# Antibody Fv substitutions against a heavy-metal-associated domain

The target is a heavy-metal-associated domain-containing protein from Deinococci: MADATARVLMGVRGMDTPEARERVMATLRFVPGVMEVTPGDAGRVAVEYDAGEITAMDLIRALRKIGFLAGME

The starting Fv is: VH: QVQLVQSGAEVKKPGASVKVSCKASGYTFGKREFNWMRQAPGQGLEWMGWINPTTGYTKYADKFQGRVTFTLDTSISTAYMELSRLRSDDTAVYYCARTGASLNYFIYWGQGTLVTVSS VL: DVVMTQSPLSLPVTLGQPASISCRSSQSIDDSDIIIFLHWYLQKPGQSPQLLIYKISNRFSGVPDRFSGSGSGTDFTLKISRVEAEDVGVYYCMQMTPFSLTFGQGTKLEIK

All structures and binding effects described here come from computation, and none has been measured. Binder residues carry H: or L: for the heavy or light chain, and target residues have no prefix. Numbering is sequential along each chain.

The site centers on a helix bearing E22, R23, T27, R29 and F30, with a neighboring strand and a second helix at its edges. At the start, the light chain supplies mostly nonpolar contacts around F30, while the heavy chain meets the charged E22, R29 and E36. Each variant is made from, and compared with, the best design so far, called the template.

1. H:Y57Q replaces a CDR-H2 ring that rests against E22, and L:T97I replaces a CDR-L3 threonine that only grazes F30. The pair is computed to be strongly unfavorable. No reliable pose emerges, so the cause is uncertain: glutamine may cover E22 poorly, or isoleucine may disturb its loop.

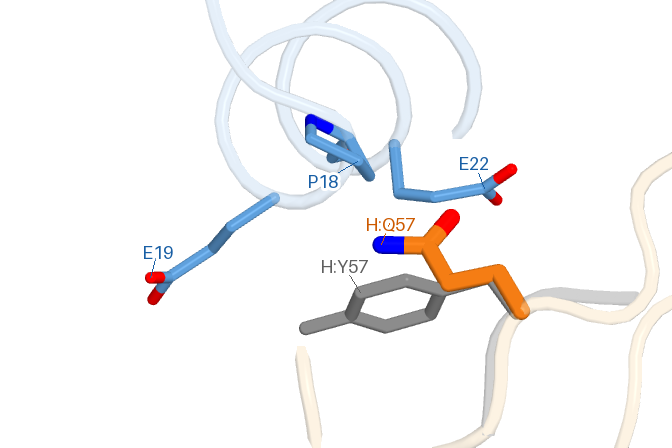
H:Y57Q near P18, E19 and E22, with the variant laid onto the template's pose, the old side chain gray, the new one orange and target residues blue. The close-ups each come from a single predicted structure, whose polar contacts are dashed; a bond that most other predictions lack is treated as absent in the text.

2. H:N52L removes a CDR-H2 amide that hydrogen-bonds to E22, while L:F99Y adds a hydroxyl to the CDR-L3 ring lying against R23. This variant is computed to be unfavorable, and it cannot be placed on the target with confidence. Leucine offers no side-chain hydrogen bond, a plausible cost, although the tyrosine may contribute.

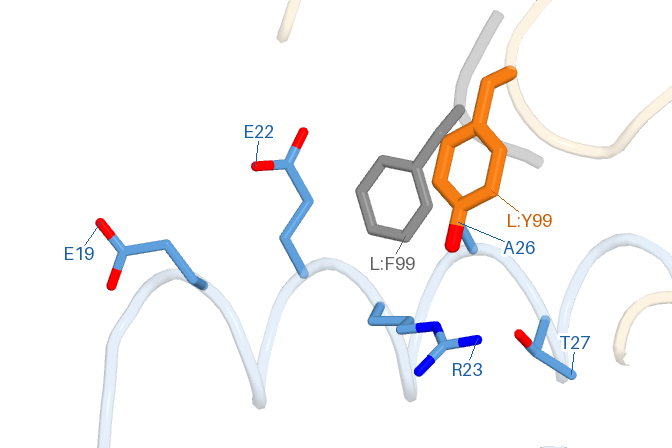
L:F99Y with target residues E19, E22, R23, A26 and T27.

3. H:S102Y and L:P98W put aromatic rings in place of a CDR-H3 serine that brushes V34 and a CDR-L3 proline seated on T27 and F30. Together they are computed to be strongly unfavorable. The binding geometry is unresolved, and either ring could be too large for the space.

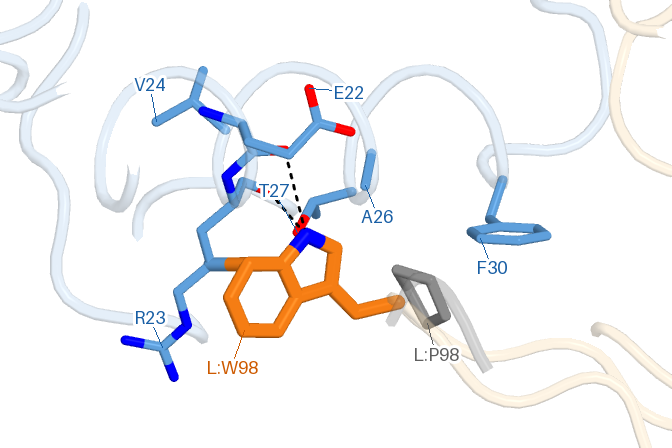
L:P98W beside E22, R23, V24, A26, T27 and F30.

4. L:P98N and L:F99Y alter adjacent residues, the proline touching T27 and F30 and the phenylalanine touching R23. The result is computed to be strongly unfavorable, with no dependable model of the complex. Asparagine is more polar and flexible than proline and may loosen the fit around F30, but its effect is not separated from the tyrosine's.

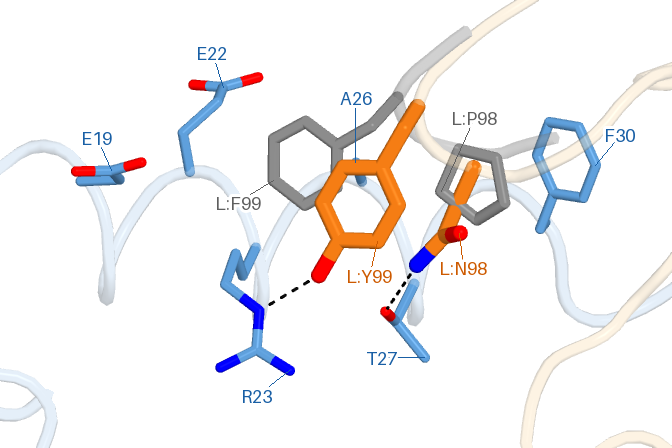
L:P98N and L:F99Y with E19, E22, R23, A26, T27 and F30.

5. H:N104D puts a charge on a CDR-H3 residue that contacts F30 and hydrogen-bonds to the R29 backbone. With it, L:D33S removes a CDR-L1 charge in marginal contact with K65. The combination is computed to be strongly unfavorable, and its pose is uncertain. Aspartate cannot donate a side-chain hydrogen bond to a backbone carbonyl, and serine gives up any charge attraction to K65, so either loss could matter.

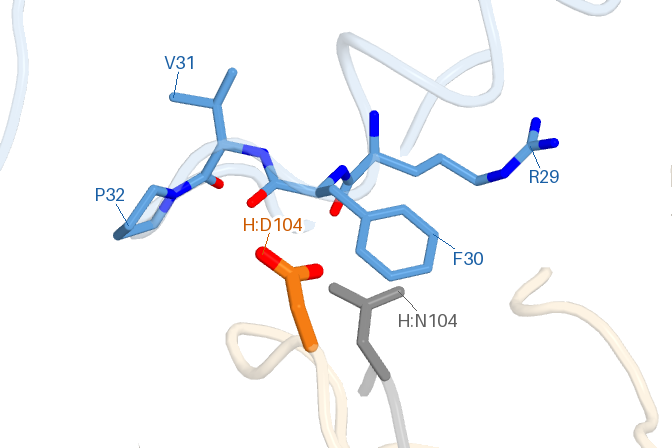
H:N104D next to R29, F30, V31 and P32.

6. H:N52D alone turns the amide bonded to E22 into a carboxylate. It is computed to be about neutral, and the template stays. The aspartate forms a salt bridge with R29 but lies against the like-charged E22, so attraction and repulsion may cancel. New hydrogen bonds from H:R32 to the M35 backbone and H:T54 to R29, plus H:T55 contact with M25, bring no net predicted gain.

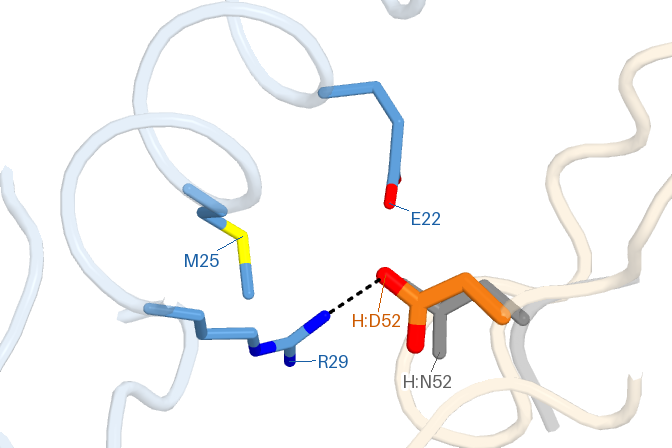
H:N52D among E22, M25 and R29.

7. H:E33V removes a CDR-H1 carboxylate that pairs with R29 and sits near E22, and L:P98M replaces the proline on T27 and F30. These substitutions are computed to be strongly unfavorable. Without a trustworthy pose, the lost salt bridge and the lost proline rigidity both remain possible explanations.

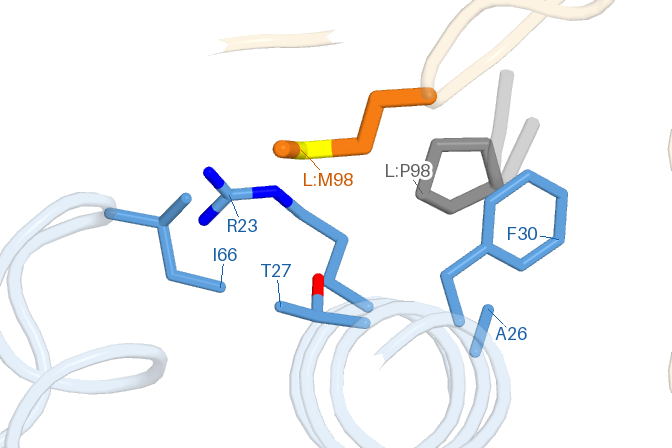
L:P98M, with the variant laid onto the template's pose, near R23, A26, T27, F30 and I66.

8. L:I35L moves the branch point of a CDR-L1 side chain that leans on F30. The substitution is computed to be favorable and enters the template. Leucine contacts T27, A62 and K65 instead, spanning the two helices. Size and hydrophobicity hardly change, so the benefit probably comes from shape.

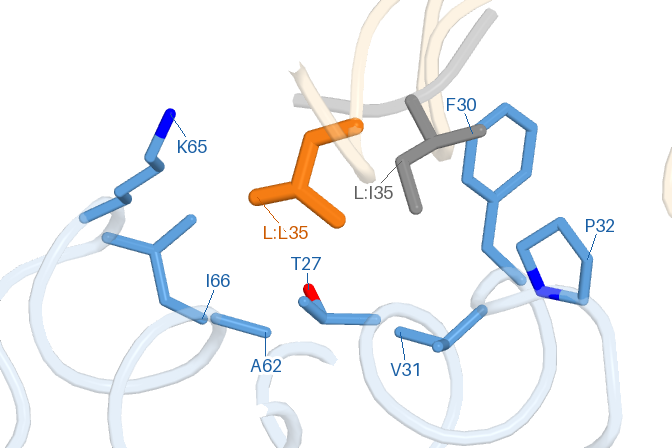
L:I35L with T27, F30, V31, P32, A62, K65 and I66.

9. L:T97I and L:P98W enlarge the threonine at the fringe of F30 and the proline against T27 and F30. The variant is computed to be strongly unfavorable and yields no well-defined complex. Crowding is plausible, and the result matches the other replacements of L:P98, although each includes a second substitution.

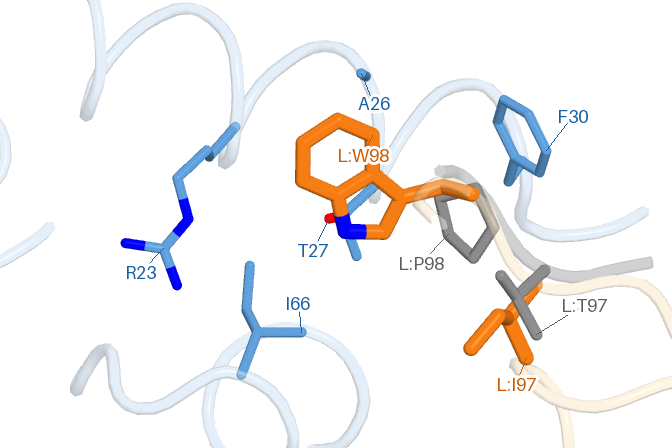
L:T97I and L:P98W beside R23, A26, T27, F30 and I66.

10. L:L35W enlarges the leucine touching T27, A62 and K65, while L:F99T shrinks the side chain now covering R23 and A26. This pairing is computed to be strongly unfavorable. Its contacts cannot be assigned reliably, but tryptophan may overfill the space between the helices, and threonine offers much less nonpolar surface than phenylalanine.

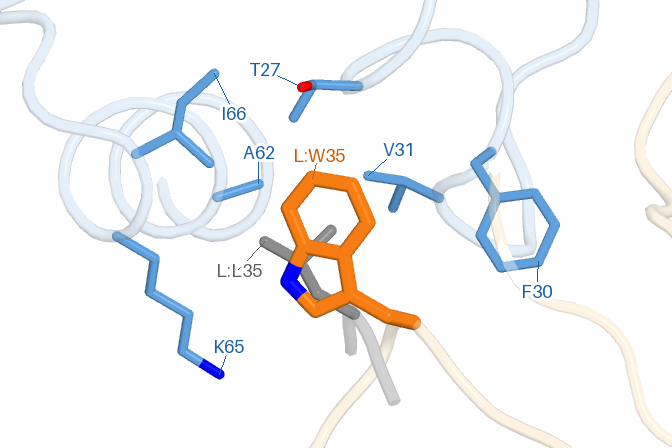
L:L35W with T27, F30, V31, A62, K65 and I66.

11. L:I34Y replaces a CDR-L1 isoleucine lying on V31 and D58, and L:L35I reverts the leucine on T27, A62 and K65. The net effect is computed to be roughly neutral, so neither is kept. The pose shifts, with L:Y34 meeting I66 and L:I35 meeting F30 and V31. CDR-H2 gains contacts with P18, E22 and P39, while H:W50 leaves A26 and H:R32 loses its hydrogen bonds to the R29 and V34 backbone. The tyrosine and the altered pose may offset the loss of leucine.

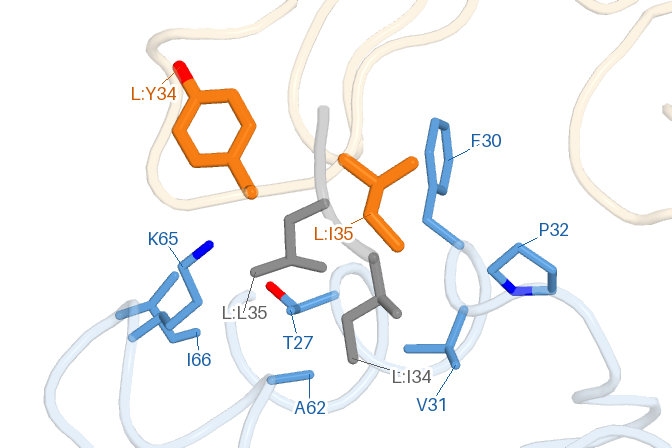
L:I34Y and L:L35I near T27, F30, V31, P32, A62, K65 and I66.

12. H:E33Y replaces the glutamate that bridges to R29 close to E22, and L:F99Y modifies the ring over R23 and A26. The two are computed to be unfavorable. H:Y33 hydrogen-bonds to E22 and lies along R29, while L:Y99 keeps R23 and hydrogen-bonds to T27. H:R32 trades its bonds to the R29 and V34 backbone for a salt bridge with E36. The new polar contacts apparently fail to repay those given up.

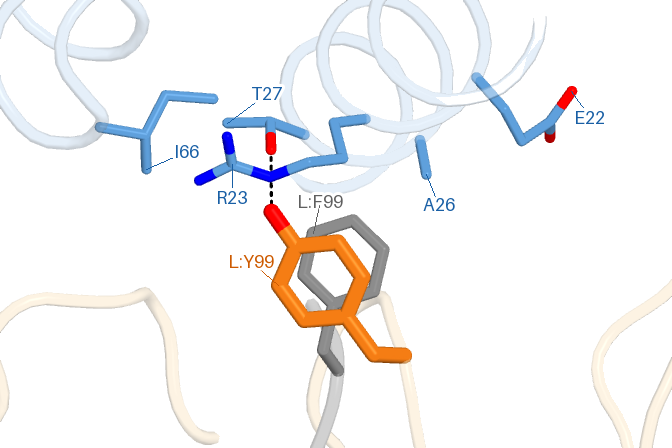
L:F99Y with E22, R23, A26, T27 and I66.

13. H:F29R changes a CDR-H1 residue with no consistent target contact, and L:T97S trims the threonine that skims F30. This variant is computed to be favorable, and both substitutions carry forward. H:R29 forms a salt bridge with E48, while L:S97 remains at the edge of F30. H:N104 gains contact with P32, and H:R32 loses its bond to the backbone of target R29. The added charge pair is the likeliest explanation, though neither substitution is tested alone.

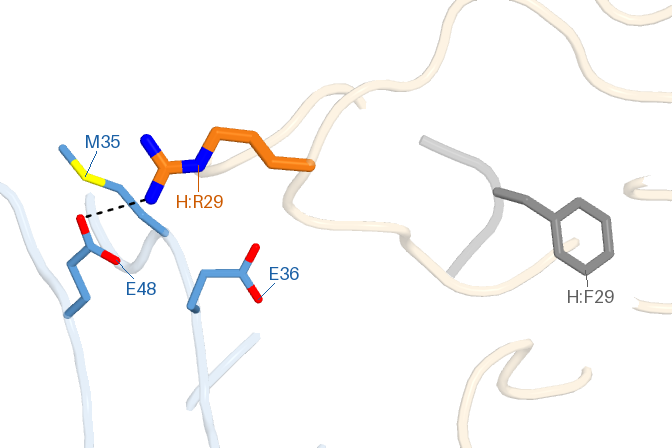
H:F29R near M35, E36 and E48, with the earlier binder laid onto the new pose.

14. H:N52D, at the amide bonded to E22, is combined with L:L35I, at the leucine spanning T27, A62 and K65. The outcome is computed to be unfavorable. H:D52 again pairs with R29 beside E22, and L:I35 contacts F30 and V31. H:T54 and H:T55 gain contacts, but H:W50 loses A26, H:N104 loses P32, and H:S102 loses a backbone hydrogen bond with G33. Given variants 6 and 8, giving up the leucine is the more likely cost.

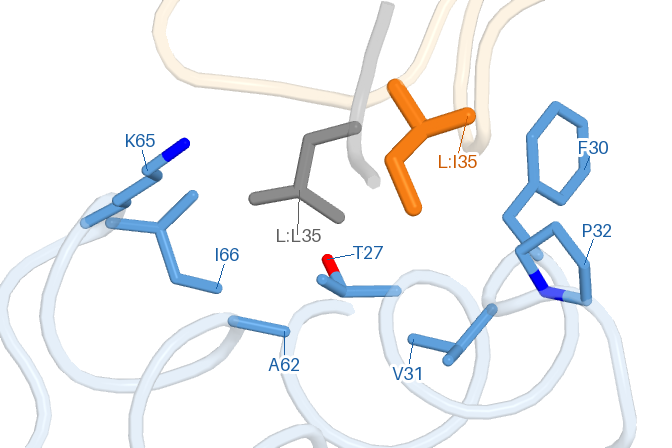
L:L35I with T27, F30, V31, P32, A62, K65 and I66.

15. H:N52D again replaces the hydrogen-bond partner of E22, now with H:S102G, at a serine that touches G33 and M35 and bonds backbone to backbone with G33 and V34. The pair is computed to be favorable and is adopted. H:D52 bridges to R29, still close to E22, and glycine keeps the backbone bonds. H:A101 settles against M35 and H:R32 regains the backbone of target R29, while H:N104 loses P32. Since H:N52D alone is neutral on an earlier template, glycine may help by easing CDR-H3 against the strand, or the two may cooperate.

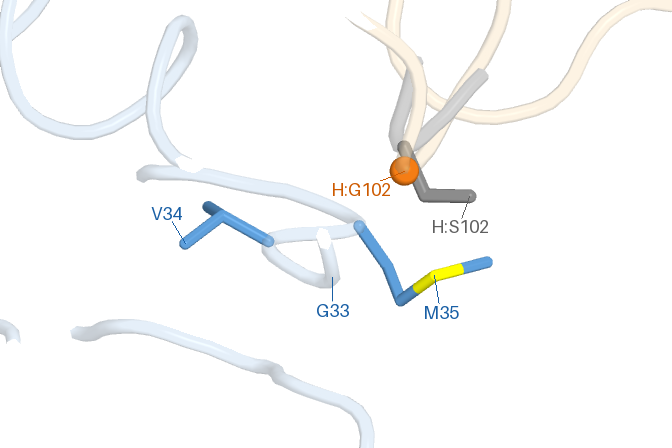
H:S102G alongside G33, V34 and M35.

The best design overall is variant 15, which carries H:F29R, H:N52D, H:S102G, L:I35L and L:T97S. It is computed to be far more favorable than the start, with a confidently predicted interface.

Its sequence is: VH: QVQLVQSGAEVKKPGASVKVSCKASGYTRGKREFNWMRQAPGQGLEWMGWIDPTTGYTKYADKFQGRVTFTLDTSISTAYMELSRLRSDDTAVYYCARTGAGLNYFIYWGQGTLVTVSS VL: DVVMTQSPLSLPVTLGQPASISCRSSQSIDDSDILIFLHWYLQKPGQSPQLLIYKISNRFSGVPDRFSGSGSGTDFTLKISRVEAEDVGVYYCMQMSPFSLTFGQGTKLEIK

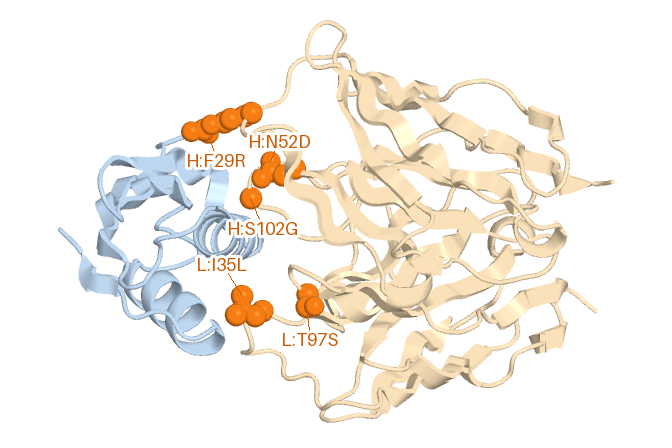
The whole final complex, with the target pale blue, the binder pale orange and side chains that differ from the start as orange spheres.

The predictions favor a nonpolar cradle for F30, formed by L:F37, L:M96 and L:P98 and joined by the neutral amide of H:N104, which bonds to the F30 backbone. Beside it they favor phenylalanine at L:99 over R23 and A26, and leucine at L:35 reaching from T27 to A62 and K65. L:I34 and the salt bridge from L:D33 to K65 extend the modelled contact with the second helix.

On the heavy chain, the predictions favor complementary charge and backbone hydrogen bonds. Acidic H:E33 pairs with target R29, and basic H:R29 with E48. H:52 accepts asparagine or aspartate, with nearby E22 probably limiting the value of a charge. The rings of H:W50 and H:Y57 cover A26 and E22, while H:R32 and a small residue at H:102 engage the backbone around V34.

The changes to avoid appear to be replacing L:P98 or L:F99, putting large rings at L:35 or H:102, and removing the polar partners of R29. These cautions rest on paired substitutions, so each position's share of the predicted penalty is uncertain.